Client: The target is listed as Acyl-CoA, from an unclassified Bacteroidota, and the sequence may be one domain of it. The binder is an antibody Fv, with a VH and a VL chain.
Target sequence: MLNDRQILFGGNILKWMDEVAYITATRLLKQGVVTISVGNINFIKPFGLGDIIELIGNVTKIGSVKVEVSVMAYRESTETGLKEKAACAKFCFAAVDELNVPKRIDMNKIESQ
Starting VH and VL sequences: VH: EVQLVESGGGLVQPGGSLRLSCAASGFTFRNDAMHWVRQAPGKGLEWVASIFPRFGKTSYADSVKGRFTISADTSKNTAYLQMNSLRAEDTAVYYCAREDFYGFSYWGQGTLVTVSS VL: DIQMTQSPSSLSASVGDRVTITCRASQSIGNELAWYQQKPGKAPKLLIYSASSLYSGVPSRFSGSRSGTDFTLTISSLQPEDFATYYCQQDYGNPLTFGQGTKVEIK

Predicted structure:
Amino acid sequence: MLNDRQILFGGNILKWMDEVAYITATRLLKQGVVTISVGNINFIKPFGLGDIIELIGNVTKIGSVKVEVSVMAYRESTETGLKEKAACAKFCFAAVDELNVPKRIDMNKIESQ
Amino acid sequence: EVQLVESGGGLVQPGGSLRLSCAASGFTFRNDAMHWVRQAPGKGLEWVASIFPRFGKTSYADSVKGRFTISADTSKNTAYLQMNSLRAEDTAVYYCAREDFYGFSYWGQGTLVTVSS
Amino acid sequence: DIQMTQSPSSLSASVGDRVTITCRASQSIGNELAWYQQKPGKAPKLLIYSASSLYSGVPSRFSGSRSGTDFTLTISSLQPEDFATYYCQQDYGNPLTFGQGTKVEIK
């Protein structure tokens, strides 16, 4: 997970951010999604050994066939307790059924919540 | 800049065939649903078919099922509408449209198909 | 199939008028409704998505609302460039369907 300088590889952070984005989208939509693109990737600060990583996903766009989730990654130093933005990305998903075939989002499911 | 350019329209006899093309640029073609929408002269808009190129998922209006086939070539960023067994009521301007998060946000200029003896 | 019934089919109005166009869905579609503007010889242009959300670049005099299965497009103060035909469209499910259109003409 860490490179030669004990810094977490950016690809590993993106994998976790994608998982948070997936959970965020699935909880809102009550249906499956498949990642189709990732954009606006910004690695602001490195993550080091012993840092606490917090990942927060928010749905930023919702359409009939696609949803976008913004994920913010924060690092918290165990030495100082300082928590600061360290990475962000936007994850785009296609809405799918149980067989991973594209299916339009049923807004009635969302509104009933 | 997003652009959609239709081509392949023309005059054809009933029972004939045409293939329409929609050349796309300025976006990641395979990640958006693409649609054909037609408008008969002096009439309203009618959805015809759609494809989600990444998945190959297609859908058709009942009026064209079994006669029209939508397809996509992601290497060429182009959607196609193969129209077979054409009828006079298929006469229309055919638009291609890109569906994003909002709706049919981008449309081509349209290509006229005339089915007449 | 989901039928979209649009009214009126045409109307005449003057610059500055408040214009209201309605669209009724044959079943519940939530907020899955869009409004399009079309001028003669041109492709349609998206105005409103998700029943009430204004698309980027669309003037704020346009608004949309929903009450159950009834949807309304309002132009608060009609401008010369707003004389066009307007269509509602449900994007809830296939087949996707449009209303028959409302032509807004200059009085």
Residues are numbered sequentially along each chain. How does this design sit on the target?

Consultant: Every structure and every binding outcome here is computed; nothing has been measured. In the model, VH covers target strand residues around I36, K61 to E68 and C92 to A94, plus the loop at V101 to R104. VH F52 and F55 meet target A94 and P102, while F101 rests against K61, K66, V67, E68 and C92. The side chains of VH N31 and R54 hydrogen-bond to the backbone of target I36. Two acids form salt bridges: VH D32 with target K66, and VH E99 with target R104. VL sits toward the target's helical end, where N31 and R66 reach E111, E32 reaches S64 and M107, and D91 bonds with S64 and R104.

Client: Take the first round, VH N31Y+F52I, in CDR-H1 and CDR-H2. How's binding affected?

Consultant: Negatively, and by a large margin in the prediction, so the starting design stays the parent. N31 bonds to the backbone of target I36, and F52 lies against A94 and P102. With both substitutions in place, the model gives no reliable placement for either new residue. Perhaps the bulkier tyrosine, which lacks asparagine's amide, is a poor replacement at 31, but the pair cannot be separated.

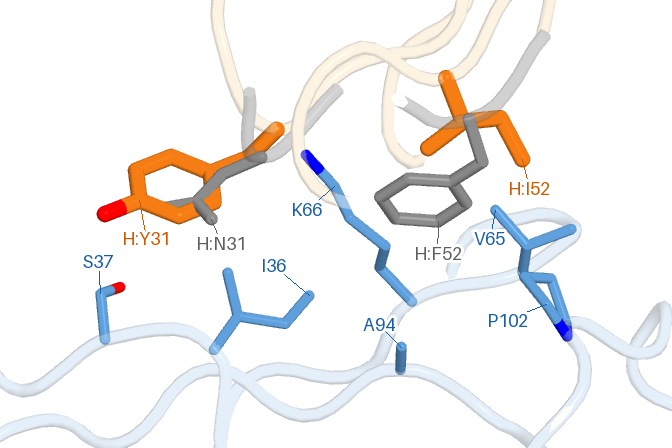
VH N31Y+F52I beside target I36, S37, V65, K66, A94 and P102, with old side chains in gray, new ones in orange and target residues in blue. Each close-up shows one of several predicted models, with close polar atoms joined by dashes; some don't hold up in repeat predictions, and the text doesn't count them.

Client: The next round is VH A33E, also in CDR-H1. Does it compromise binding relative to the parent?

Consultant: No, it's a predicted improvement, and the A33E design becomes the parent. A33 makes no steady contact with the target, whereas E33 forms a salt bridge with target R104. The likely reason is that an acid gives this basic residue a second partner of opposite charge, beside VH E99. E99 keeps its own salt bridge but loses contact with V65, and VL Y92 gains a hydrogen bond to N108.

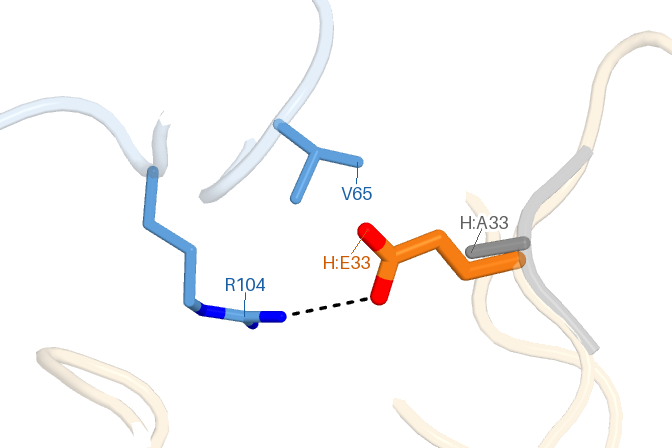
VH A33E beside target V65 and R104.

Client: From that parent, consider VH N31D+E99D, in CDR-H1 and CDR-H3. Would this variant outcompete the parent for the target?

Consultant: No, plausibly it would lose; predicted binding is worse, and the parent is kept. D31 still touches target I36, but the side-chain bond to that residue's backbone is gone, and D31's own backbone bonds to K66 instead. At 99, the salt bridge with R104 gives way to a hydrogen bond with S64. Aspartate is one carbon shorter than glutamate, which may leave R104 out of reach. The round doesn't show which substitution costs more.

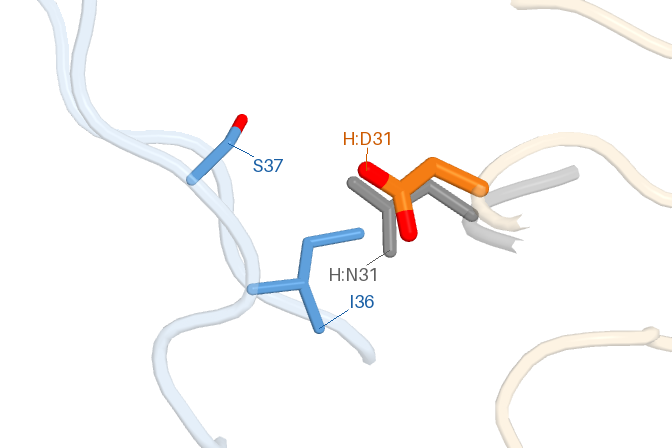
VH N31D beside target I36 and S37.

Client: Now VH F101G+VL S28E, in CDR-H3 and CDR-L1. How is the thermodynamic favourability of binding affected?

Consultant: It goes down, by a large predicted margin, so the parent stands. F101 spreads across target K61, K66, V67, E68 and C92, and S28 hydrogen-bonds to N108 through both side chain and backbone. The model cannot place either replacement with confidence. Glycine has no side chain to fill the space a phenylalanine leaves, a probable reason for the loss, though S28E may contribute.

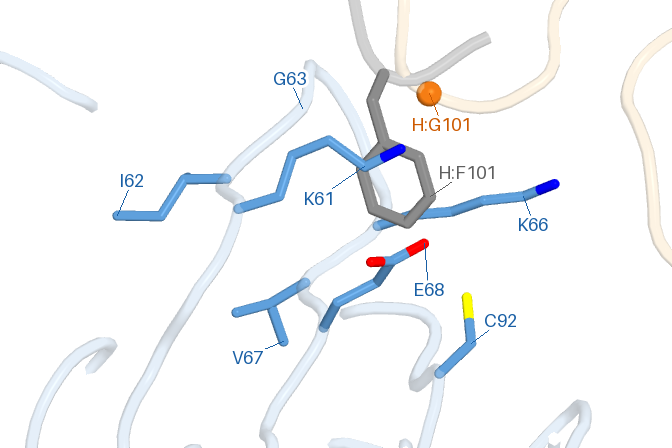
VH F101G beside target K61, I62, G63, K66, V67, E68 and C92.

Client: Next comes VH M34I+VL N94Y, in CDR-H1 and CDR-L3. What is the direction of any change in binding to the target?

Consultant: Upward: binding is predicted to improve, and this double variant becomes the parent. VH position 34 has no steady target contact before or after. VL N94 only grazes target R104, while Y94 lies against it and hydrogen-bonds to it. Tyrosine offers both an aromatic face and a hydroxyl, which plausibly suits an arginine. That makes N94Y the easier half to explain, but the gain belongs to the pair. VL E32 loses a bond to the backbone of M107 along the way.

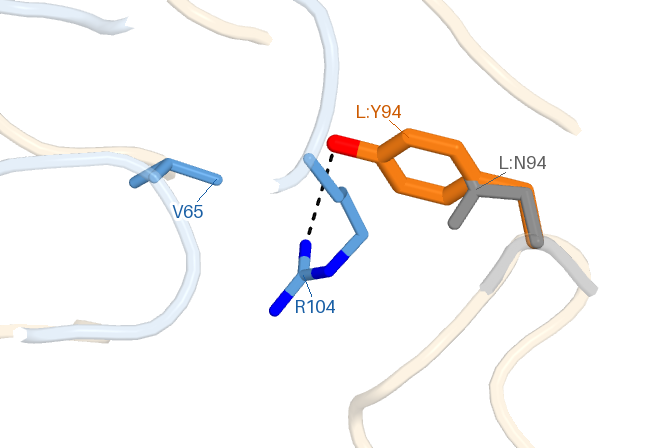
VL N94Y beside target V65 and R104.

Client: Then VH T28D+VL G93S, in CDR-H1 and CDR-L3. How's binding affected?

Consultant: It isn't, really; the prediction is about level, and the parent is retained. VH position 28 has no steady contact with either residue, and VL position 93 makes only light contact with target R104 in both versions. Elsewhere, VH N31 gains a backbone bond to K66 and E33 touches V65, while VL D91 loses its side-chain bond to S64. These small exchanges may simply balance.

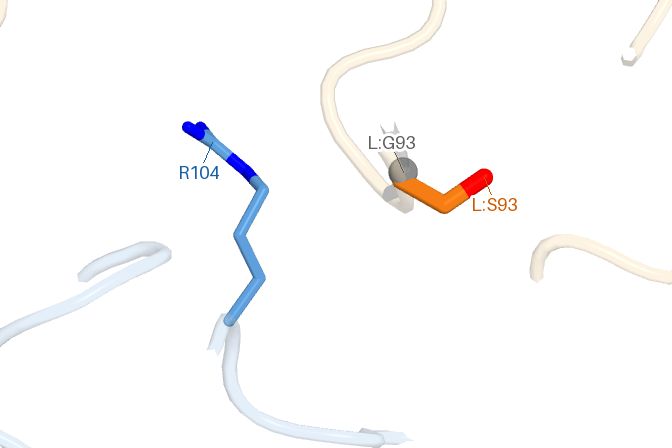
VL G93S beside target R104.

Client: Keep VH T28D, but pair it with VL D91L in CDR-L3. Does that compromise binding relative to the parent?

Consultant: No, it's a predicted improvement, and VH T28D+VL D91L is carried into the parent. D91 bonds to target S64 through side chain and backbone, and to R104 through its backbone. L91 keeps only the backbone bond to R104. VH D28 again touches nothing steadily, though N31 gains a backbone bond to K66 and VL E32 regains its bond to the backbone of M107. The contacts don't clearly explain the gain. The previous round had T28D without a benefit, which points toward D91L but doesn't isolate it.

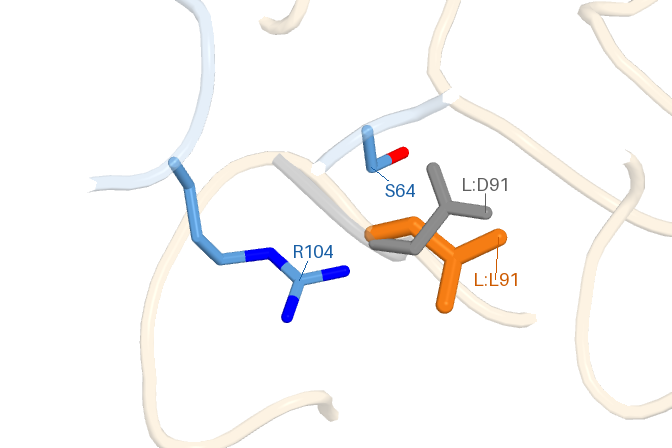
VL D91L beside target S64 and R104.

Client: What about VH K57Y alone, in CDR-H2? Would it outcompete the parent for the target?

Consultant: Plausibly not; they look evenly matched in the prediction, and the parent stays. K57 rests against target V101 and P102, and Y57 covers the same two residues. Both side chains are long enough to lie along this patch, which may be all it asks for. VH F55 picks up contact with V34, and VL E32 drops its bond to the backbone of M107.

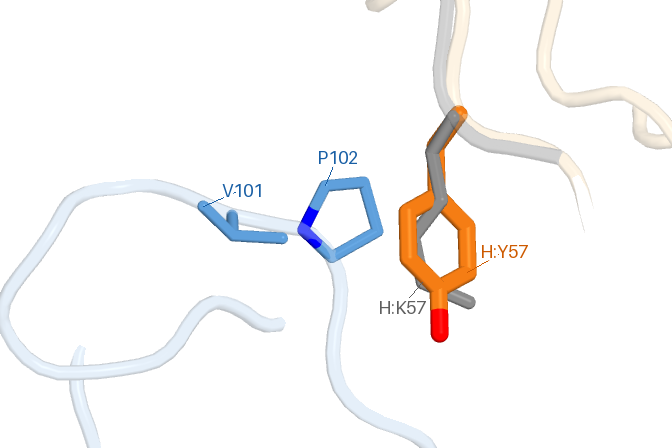
VH K57Y beside target V101 and P102.

Client: Return to CDR-H3 with VH F101D, joined by VL L91N in CDR-L3. How is the thermodynamic favourability of binding affected?

Consultant: It goes down, again by a large predicted margin, and the parent is unchanged. D101 forms a salt bridge with target K66 and still touches K61, but F101's contacts with V67, E68 and C92 disappear. One new charge pair probably doesn't repay the loss of a broad aromatic surface. VL N91 keeps the backbone bond to R104, so no lost contact marks it as the culprit, although the round can't clear it.

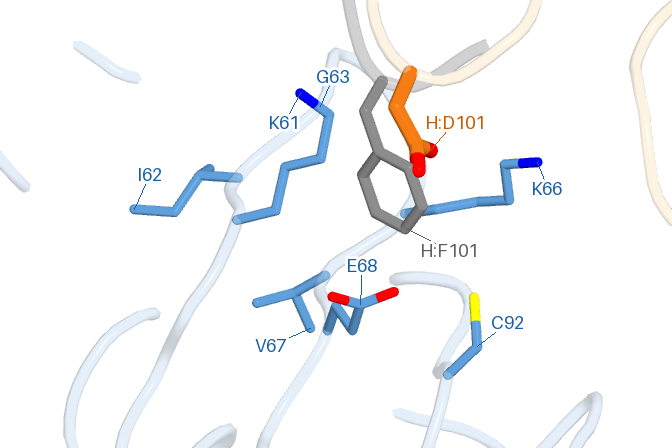
VH F101D beside target K61, I62, G63, K66, V67, E68 and C92.

Client: Consider VH D32Y by itself, in CDR-H1. Which direction does binding to the target move?

Consultant: Downward: binding is predicted to deteriorate badly, and the parent holds. D32 makes a salt bridge with target K66. Tyrosine carries no negative charge to answer that lysine, and it is much larger, which likely accounts for the loss. The model finds no dependable position for Y32.

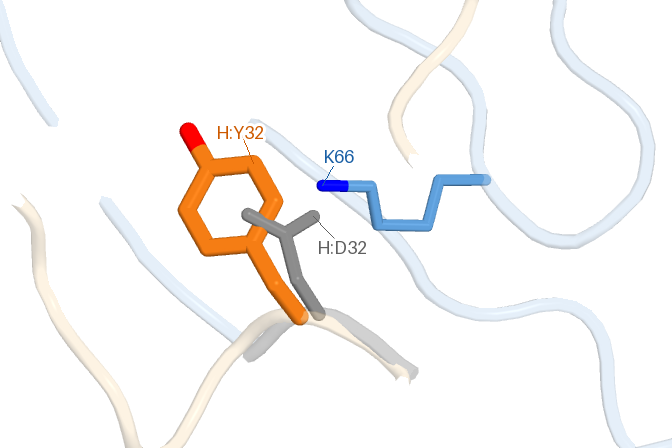
VH D32Y, laid onto the earlier design's pose, beside target K66.

Client: On the light chain, take VL I29T+E32L, both in CDR-L1. How's binding affected?

Consultant: It isn't, really; the predicted change is negligible, and the parent remains. E32 bonds to target S64 and to the backbone of M107, and also lies against M107. L32 gives up both bonds but covers S64 and M107. Leucine's greasy contact may make up for the lost polar ones. T29 touches M107 and N108 only lightly, much as I29 touches N108, and VL Y92 gains contact with both.

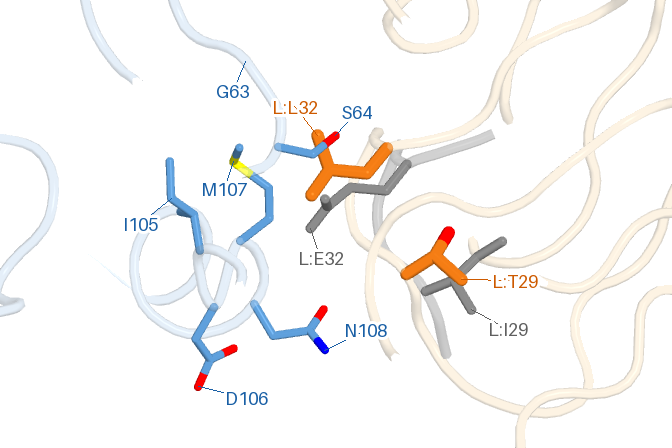
VL I29T+E32L beside target G63, S64, I105, D106, M107 and N108.

Client: Next, VH Y102H in CDR-H3. Does it compromise binding relative to the parent?

Consultant: No, it matches the parent in the prediction, so there is no reason to replace it. Y102 has only slight contact with target K61, and H102 has no steady contact at all. With so little at stake there, a neutral result is unsurprising. VL E32 also loses its bond to the backbone of M107.

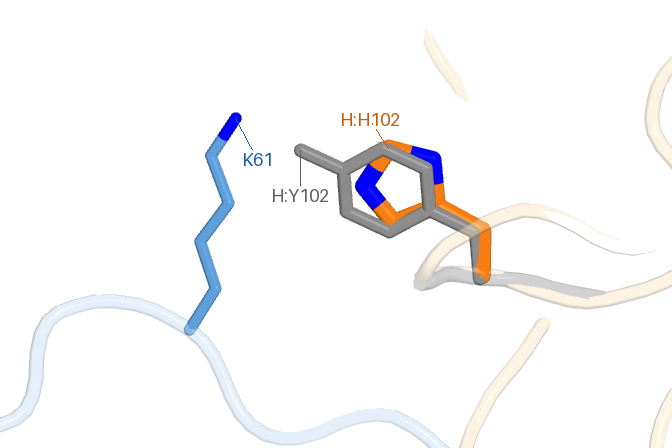
VH Y102H beside target K61.

Client: And VH E99K+Y102R, both in CDR-H3? Would that variant outcompete the parent for the target?

Consultant: No, plausibly it would lose, and heavily; the parent stays in place. E99 pairs with target R104. Lysine reverses the charge and would probably repel that arginine. Y102R adds another positive charge near K61, so the two effects can't be separated. Neither new side chain has a trustworthy position in the model.

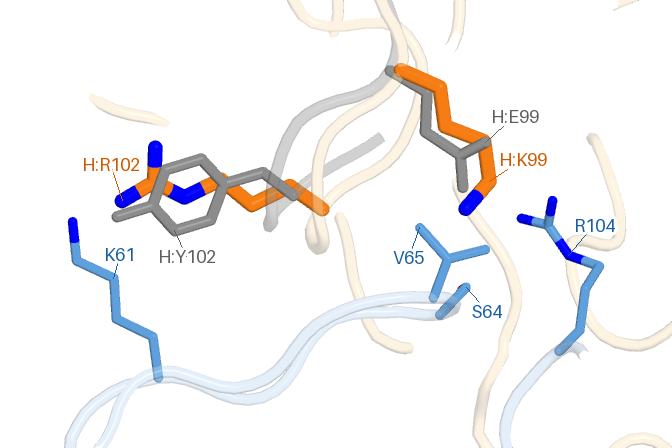
VH E99K+Y102R, laid onto the earlier design's pose, beside target K61, S64, V65 and R104.

Client: Move to VH F55M in CDR-H2. How is the thermodynamic favourability of binding affected?

Consultant: It goes down in the prediction, and the parent is kept. F55 touches target I36, A94 and P102. M55 keeps P102 and adds V34, but loses I36 and A94. Methionine is hydrophobic too, so the missing ring is a plausible reason. VH N31 also loses its side-chain bond to the backbone of I36.

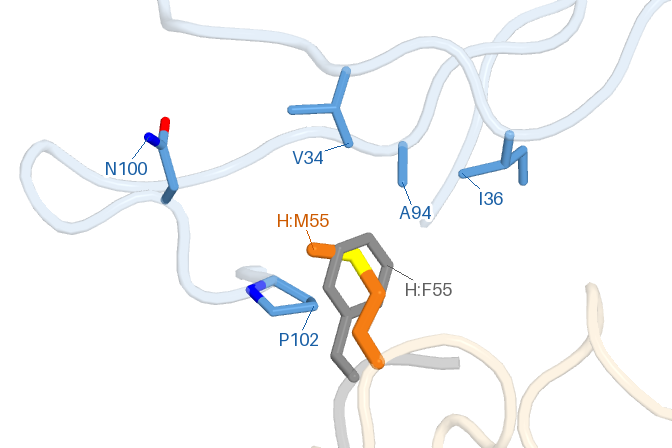
VH F55M beside target V34, I36, A94, N100 and P102.

Client: What about its neighbor in the same loop, VH F52V? Which direction does binding move?

Consultant: Downward: predicted binding deteriorates, and the parent stays. F52 rests on target A94 and P102, whereas V52 makes no steady contact. Valine is probably too small to fill the space. Nearby, R54 loses contact with I36, F55 loses A94, and N31 loses its backbone bond to K66. E99 gains contact with V65.

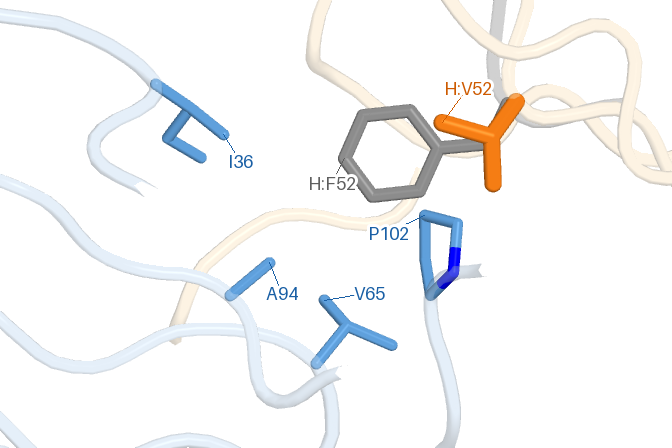
VH F52V beside target I36, V65, A94 and P102.

Client: Return to CDR-L3 with VL L91E. How's binding affected?

Consultant: It isn't, really; the two are predicted to bind about equally, and the parent keeps L91. E91 adds a side-chain bond to target S64 and keeps the backbone bond to R104. The extra bond brings no visible benefit, perhaps because a polar group there gives up water to make it.

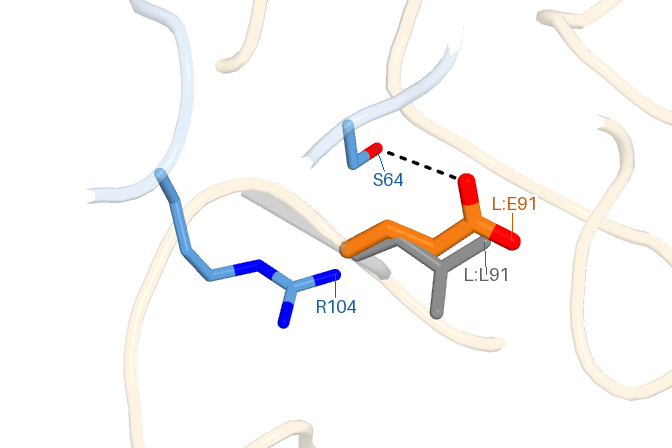
VL L91E beside target S64 and R104.

Client: Finally, VH D32S+VL S28P, in CDR-H1 and CDR-L1. Does it compromise binding relative to the parent?

Consultant: Yes, it compromises it in the prediction, so the parent is not replaced. S32 makes only marginal contact with target K66, where D32 has a salt bridge. Serine is polar but uncharged, a likely weakness opposite a lysine. P28 swaps S28's side-chain bond to N108 for a backbone bond, and its share of the loss is unknown.

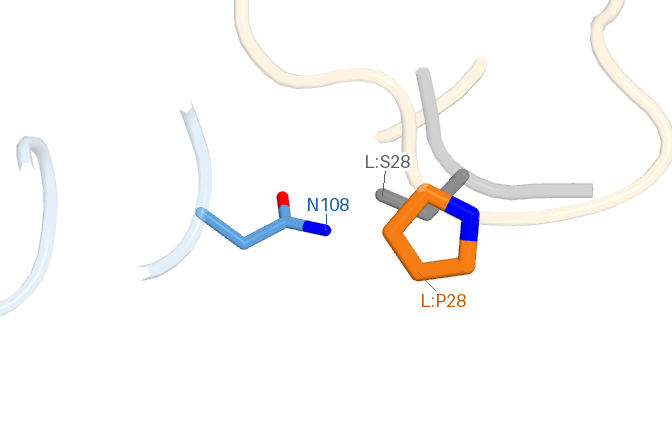
VL S28P beside target N108.

Client: Which design comes out on top, then?

Consultant: The parent that emerged from the VH T28D+VL D91L round. Relative to the start it carries VH T28D+A33E+M34I and VL D91L+N94Y, and its predicted binding is far better.
Final VH and VL sequences: VH: EVQLVESGGGLVQPGGSLRLSCAASGFDFRNDEIHWVRQAPGKGLEWVASIFPRFGKTSYADSVKGRFTISADTSKNTAYLQMNSLRAEDTAVYYCAREDFYGFSYWGQGTLVTVSS VL: DIQMTQSPSSLSASVGDRVTITCRASQSIGNELAWYQQKPGKAPKLLIYSASSLYSGVPSRFSGSRSGTDFTLTISSLQPEDFATYYCQQLYGYPLTFGQGTKVEIK

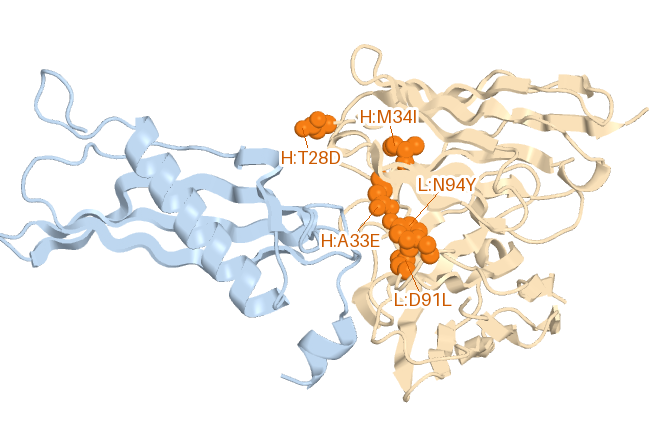
The whole final complex, with the target in pale blue, the binder in pale orange and the side chains that differ from the start shown as orange spheres.

Client: What does this target want from a binder?

Consultant: The predictions favor large aromatics on VH at 52, 55 and 101. F55M and F52V each weaken predicted binding alone, and both rounds that remove F101 fail badly, though each has a second substitution. Target A94, P102 and the K61 to C92 surface are what these rings cover.

They also favor acids facing the target's basic residues. Keep D32 opposite K66, and keep E33 and E99 opposite R104. Avoid reversing the charge at 99, and be wary of shortening that side chain, though both of those tests are paired. Asparagine at VH 31 looks worth keeping for its bond to the backbone of I36, with the same caution.

On VL, tyrosine at 94 is a promising partner for R104, although it arrives together with VH M34I. Position 91 accepts leucine or glutamate equally well, so its side chain need not be polar. VH 57 and 102 tolerate the single changes tried, and VL 32 tolerates leucine alongside I29T. Those are places to vary for other reasons, while the aromatic and acidic positions on VH are the ones to protect.